Interviewer: The target is an asparagine synthetase domain-containing protein from Acanthopleuribacteraceae, or possibly one domain of it: MNPIFDRDEMNLVHAPRDWSVEKMLNHDGIFYLKDIVVPLDLDAAKLKRKVREMRAADRNPWIEMGVRKIWNHWVVRMTVFAPYYRKHLVSKVRRLEPEWDGNALLTQKGLFHLADVCKLIPFSAHQLRYQAKRRAHSRREIGVFKDAEVKGYLVDMEIFAKWILVVWRETEGMR

The starting design is a 63-residue minibinder: MKMTEAEADKELSEALKRWSRLRKLLAEGDESVKAEIAKLEKIVFKKSDVYHAAAQRERNASS

Predicted complex (target, then binder):
Amino acid sequence: MNPIFDRDEMNLVHAPRDWSVEKMLNHDGIFYLKDIVVPLDLDAAKLKRKVREMRAADRNPWIEMGVRKIWNHWVVRMTVFAPYYRKHLVSKVRRLEPEWDGNALLTQKGLFHLADVCKLIPFSAHQLRYQAKRRAHSRREIGVFKDAEVKGYLVDMEIFAKWILVVWRETEGMR
Amino acid sequence: MKMTEAEADKELSEALKRWSRLRKLLAEGDESVKAEIAKLEKIVFKKSDVYHAAAQRERNASS
């Protein structure tokens, strides 16, 4: 499936399916929100909630983040949205490299999606979410946490690797 | 005459609604509207600037 869907509004003049993220962010134009959520790795529901919170705080989402609703559509002015995106929304979450195994992953730094991590280590996402929910400071304690801005659970690999290697020895290791 | 925030918001909304109608025509295969969409986006940007200035004036007046 293409990362940009070809629906009745998908082939818009300002977001061709082959644009890079940087070309899209640097283009001065208006986009439908639905057309940029996949390329920019956005959570539309969380973004709309942020808009509602901003309005409730007597702030202006069009001016501060370039987002507003017209009829049943959400629209984005990219000249305003791009600086907001870069400061607050740009994905800090790394993708797996195809050649990595679990050991290679555990030597990395940065943030990863829990679902991706569990493809390479012998622990389930359910098990690791359970461990995270039992802790007041799960990111600091085990490196598994839920972020307010990113969908799903994240893994801070530097912290997680130290913790999981101890757990692994106690449960007869990892490969 | 300076435009109120509410008047500027209404004009911005109408420009965005016209933009949306043209985008629907483009999605339905009418390639002839591309230039008009580009012109209309410039109009939206100008109305956005007017809206921003009006919102700022009213915020300052109420402080």

Where do they meet?

Designer: Two binder helices lie against target strands carrying I30, F31, Y32, R68, I70, V75 and R77. Around these are the target's helical W62 and I63 and loop residues such as D28, N60 and W71. Every structure and outcome here is a model's prediction, plausible but not verified by measurement.

Interviewer: What happens with W19→F, in the binder's first helix?

Designer: Computed binding goes down sharply. W19 rests against the target's I30, F31 and Y32, and with phenylalanine the binder cannot be placed reliably. The smaller ring probably covers too little of that patch.

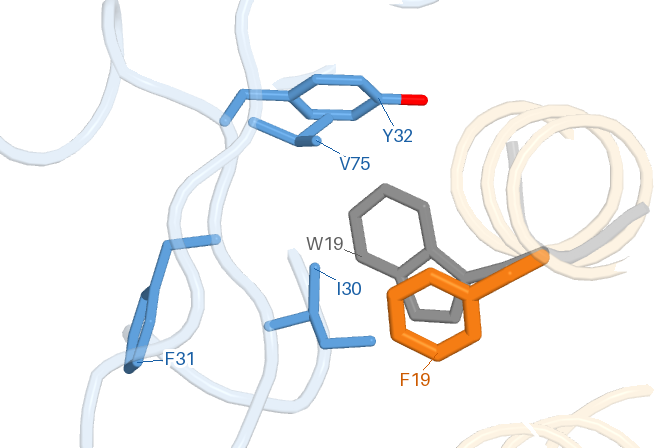
W19→F laid onto the earlier pose, with the old side chain gray, the new one orange and target I30, F31, Y32 and V75 blue. In every panel, a dashed line is a polar contact in that particular model; some don't hold up in repeat predictions, and the text doesn't count them.

Interviewer: And D9→Y, on the same helix?

Designer: It is far inferior by the score. D9 forms a salt bridge with target R68, which neutral tyrosine cannot replace, and no dependable pose emerges.

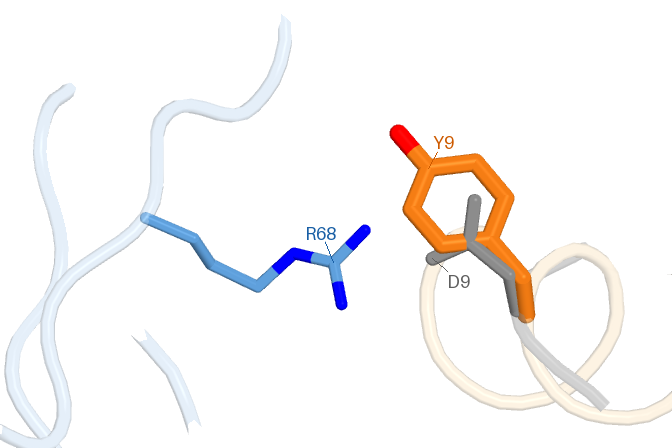
D9→Y laid onto the earlier pose, beside target R68.

Interviewer: What about F45→L, in the second helix?

Designer: The predicted effect is positive, and this becomes the current lead. Leucine touches the same target residues as phenylalanine: D28, G29, I30 and R77. Binder E41 gains contact with target G29, and binder S48 with target R77, while binder L16 leaves target W62. A smaller hydrophobic group may let this helix settle closer.

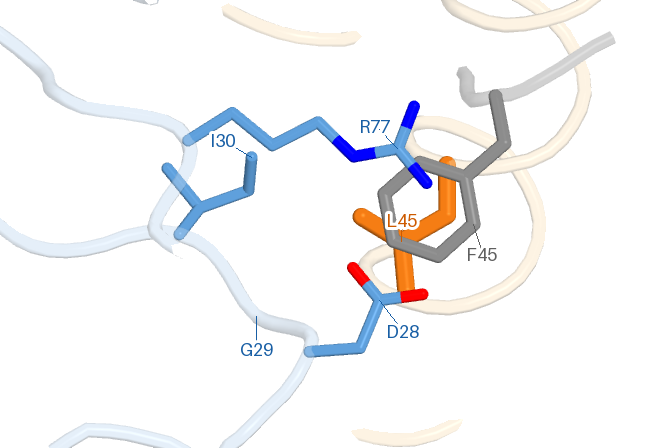
F45→L among target D28, G29, I30 and R77.

Interviewer: How does H52→V fare, further along that helix?

Designer: Computed binding goes up, so V52 joins L45 in the current lead. Histidine leans on target I63, whereas valine only grazes it, and binder Y51 loses its contact with I63 too. Lost contacts do not explain a gain, though this spot may prefer less bulk.

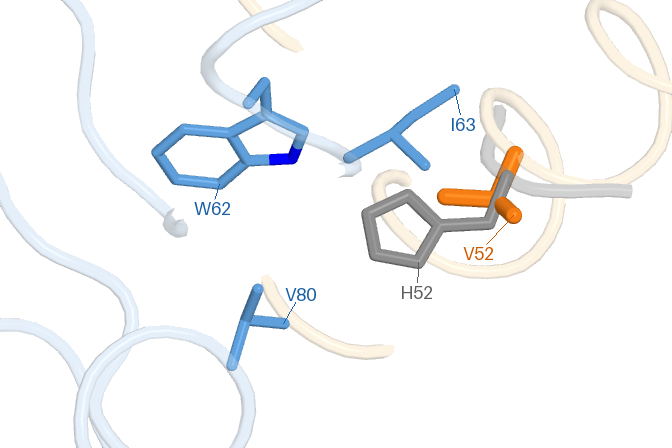
H52→V near target W62, I63 and V80.

Interviewer: Back on the first helix, what does S20→Y do?

Designer: Its predicted effect is strongly negative. Serine hydrogen-bonds to target Y32. Tyrosine has a backbone hydrogen bond there, another hydrogen bond to target H73, and packing against the target's Y32, I70, W71 and H73. Those additions leave the loss unexplained, although the long ring may be hard to accommodate.

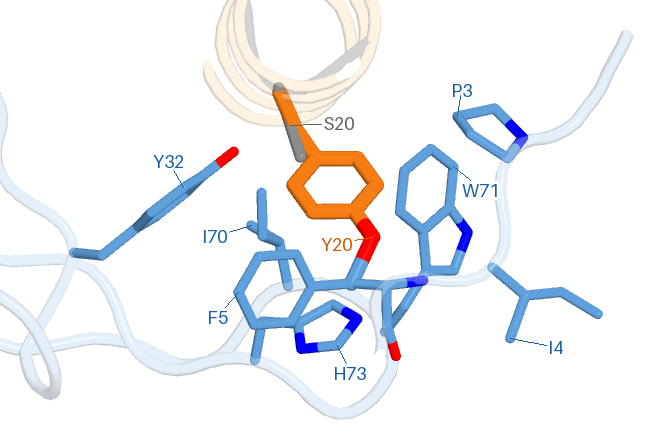
S20→Y with the old binder laid onto the new pose, near target Y32, I70, W71 and H73.

Interviewer: And A35→E, in the second helix?

Designer: Computed binding is about level, and the edit is not kept. Alanine touches target F5, while glutamate finds no lasting partner, suggesting that this contact matters little.

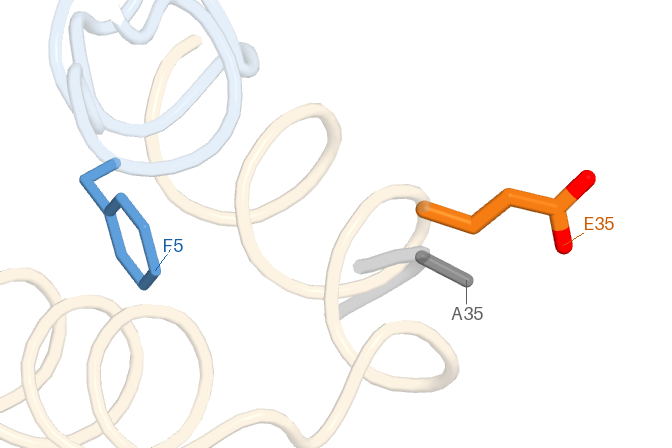
A35→E beside target F5.

Interviewer: What comes of V52→W?

Designer: The variant is far inferior to the current lead by the score. Valine's light touch on target I63 gives way to an uncertain placement of the whole binder. With valine ahead of histidine and tryptophan well behind, limited room is a reasonable inference.

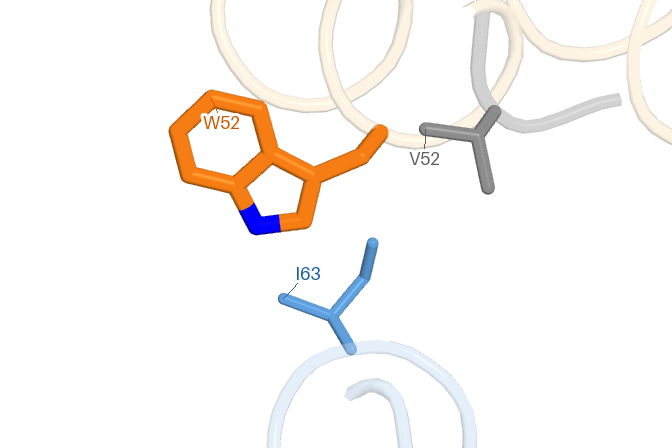
V52→W beside target I63.

Interviewer: What about A38→V, also in the second helix?

Designer: The predicted effect is neutral, so alanine stays. It only brushes target V13, and valine makes no consistent contact, so the extra hydrophobic surface seems to go unused.

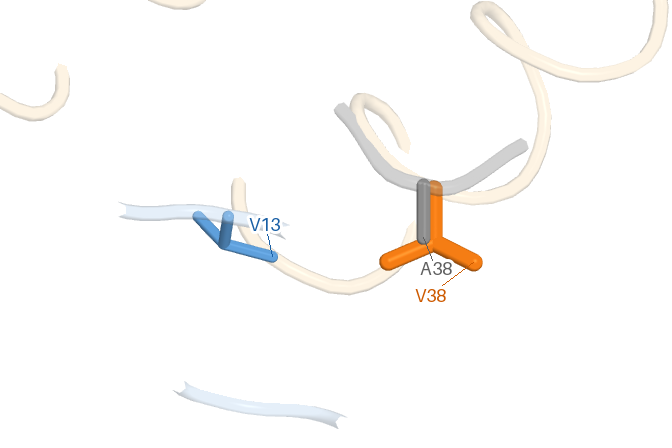
A38→V near target V13.

Interviewer: How does the round with Y51→E go?

Designer: Computed binding goes down a long way. This second-helix tyrosine hydrogen-bonds to target N60 and lies against target W62. Glutamate keeps the bond but trades W62 for neighboring I63. Binder L12 and S13 also lose target R68, despite new contacts from binder E5 and W19. The aromatic packing appears to matter beyond the hydrogen bond.

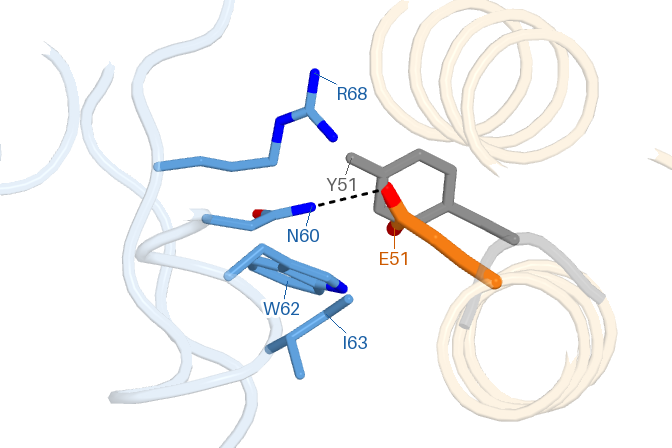
Y51→E with target N60, W62, I63 and R68.

Interviewer: And W19→N?

Designer: The predicted effect is heavily negative. Of tryptophan's target partners, I30, F31 and Y32, asparagine only just reaches Y32. The binder shifts, and its L12 and L16 come away from target R68. As with phenylalanine, the likely problem is losing a broad aromatic surface.

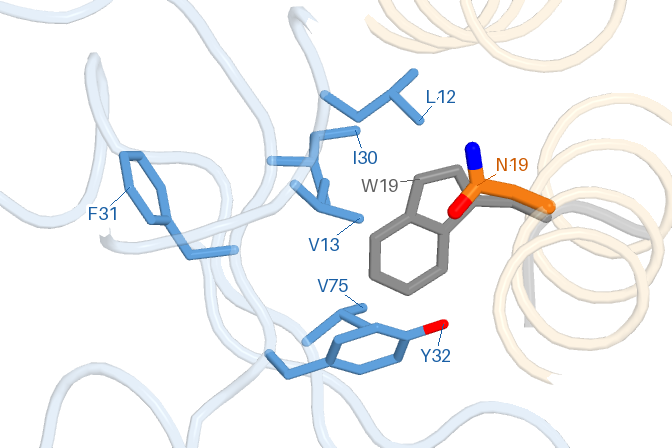
W19→N with target residues including I30, F31 and Y32.

Interviewer: What does A35→P do?

Designer: It roughly ties by the score, and the current lead stands. Alanine's contact with target F5 disappears with nothing steady in its place. Proline often disrupts helices, but this position seems to tolerate it.

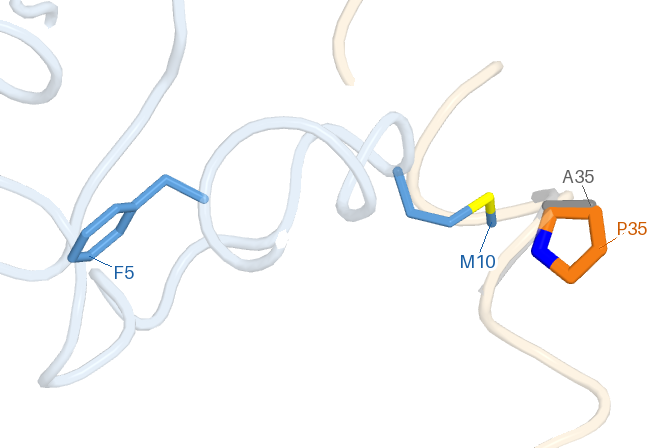
A35→P near target F5 and M10.

Interviewer: What about S48→D, in the second helix?

Designer: Computed binding goes down steeply. Serine nestles against the target's W62 and R77, hydrogen-bonding to both. Aspartate keeps the W62 contacts and forms a salt bridge with R77, but binder E41 loses target G29 and its hydrogen bond to the target's I30 backbone. Fitting a larger, charged group here may dislodge the helix.

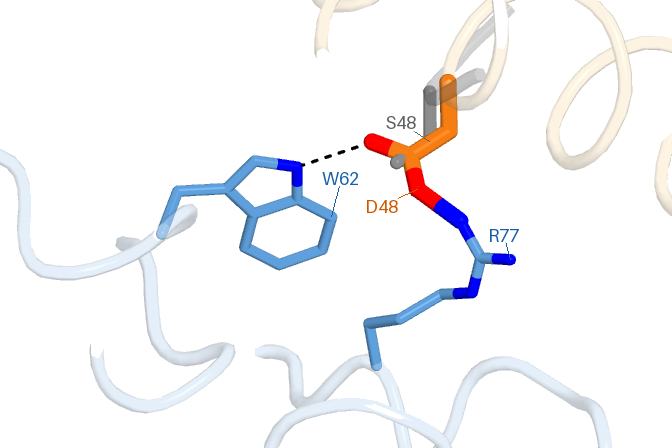
S48→D with target W62 and R77.

Interviewer: And L45→K, one turn away?

Designer: By the score, it is greatly inferior. Lysine makes a salt bridge with target D28 but gives up leucine's packing on target G29, I30 and R77. Binder L16 picks up target I30 and W62, yet these gains apparently cannot replace a compact hydrophobic fit.

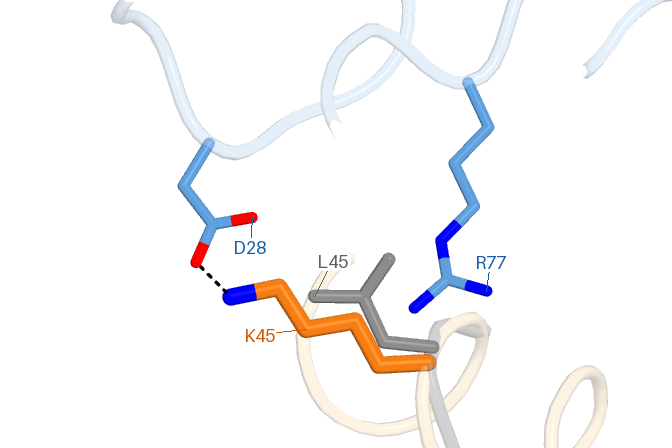
L45→K with the old binder laid onto the new pose, beside target D28 and R77.

Interviewer: How does R21→L fare, in the first helix?

Designer: Computed binding hardly moves, and arginine is retained. Both side chains lie against target W71, so that contact probably depends more on their carbon atoms than on charge.

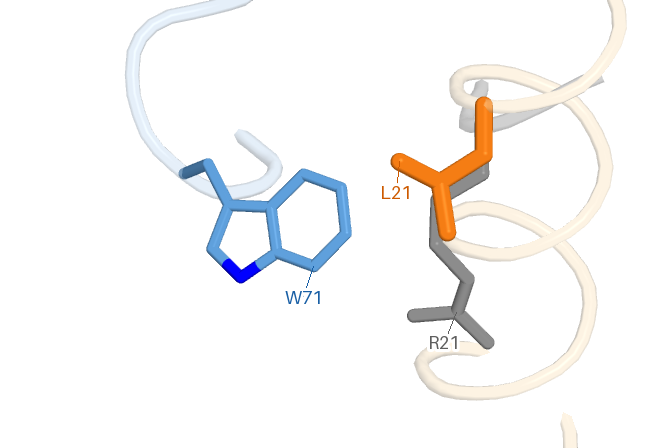
R21→L beside target W71.

Interviewer: And E5→M, near the start of that helix?

Designer: The predicted effect is negligible, so the edit is left out. Either residue merely skims target N60. Added packing elsewhere, from binder R23, E41 and Y51, brings no evident benefit.

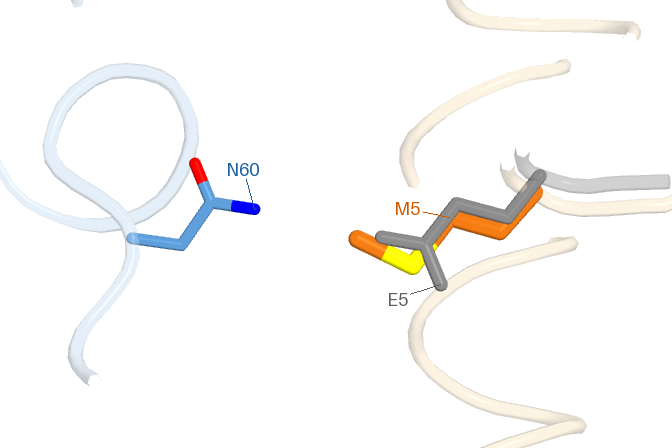
E5→M near target N60.

Interviewer: What happens with S48→E?

Designer: It has a large negative predicted effect. Where serine bonds to target W62 and R77, glutamate leaves the binder without a trustworthy pose. Both acidic replacements suggest that a small, neutral group suits this space, despite the nearby arginine.

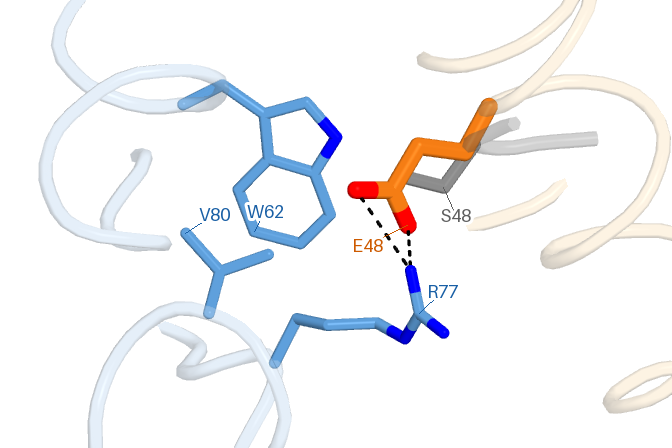
S48→E with target W62, R77 and V80.

Interviewer: What about S20→I?

Designer: It is superior by the score and enters the current lead. Serine's hydrogen bond to target Y32 is exchanged for packing against the target's Y32, I70, W71 and H73. Tyrosine reaches those same residues, so isoleucine's advantage probably lies in a compact shape that fills this largely aromatic hollow without crowding it.

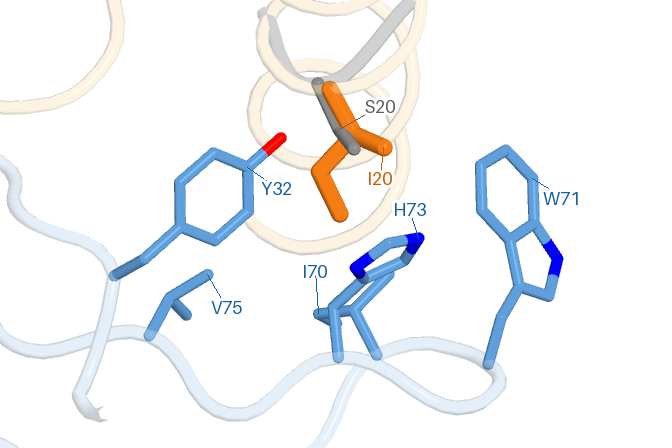
S20→I among target Y32, I70, W71, H73 and V75.

Interviewer: And D9→K?

Designer: Computed binding goes down, so aspartate stays. The salt bridge with target R68 becomes a glancing contact, and binder L12 loses its packing on that arginine. Lysine and tyrosine both remove the negative charge, which appears to be what this position contributes.

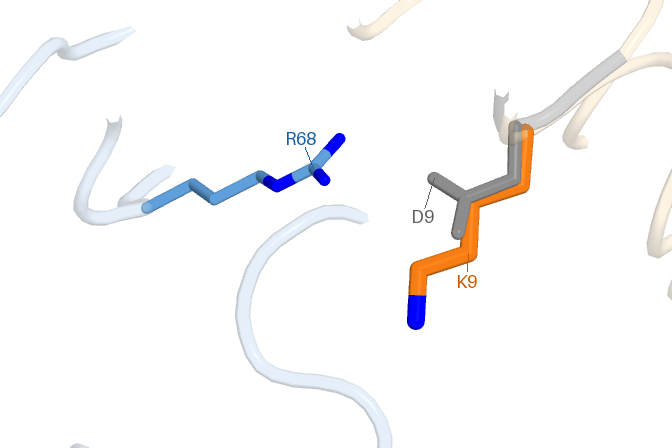
D9→K beside target R68.

Interviewer: Which design comes out best overall?

Designer: The one carrying F45→L + H52→V + S20→I. It is far superior to the start by the score, and its interface is predicted with confidence.

Its sequence is: MKMTEAEADKELSEALKRWIRLRKLLAEGDESVKAEIAKLEKIVLKKSDVYVAAAQRERNASS

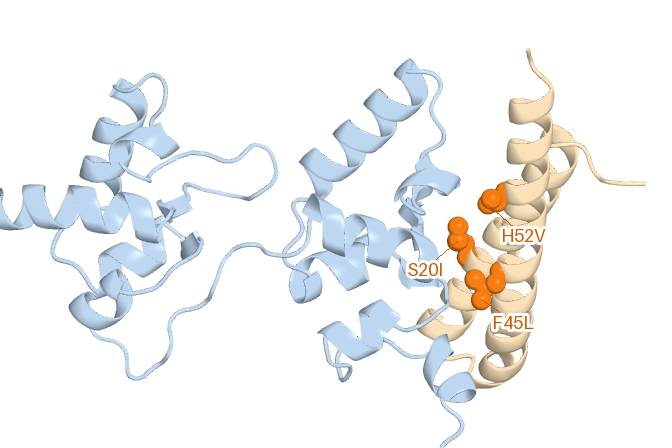
The whole final complex, with the target pale blue, the binder pale orange and side chains that differ from the start as orange spheres.

Interviewer: So what does this target want from a binder?

Designer: On the binder's first helix, the predictions favor tryptophan at 19 across target I30, F31 and Y32, a compact hydrophobic residue at 20 against target Y32, I70, W71 and H73, and aspartate at 9 facing target R68. On the second, they favor leucine at 45 by target I30, a small, neutral hydrogen-bonding residue at 48 by target W62 and R77, tyrosine at 51 reaching target N60 and W62, and something small like valine at 52. Binder positions 5, 21, 35 and 38 look indifferent to the replacements tried.

The predictions argue against shrinking 19, removing the negative charge at 9, and placing large aromatic rings at 20 or 52. They also disfavor lysine at 45 and acidic residues at 48 or 51. At 45 and 48, even a new salt bridge comes with much weaker computed binding, so fit appears to count for more there than pairing charges.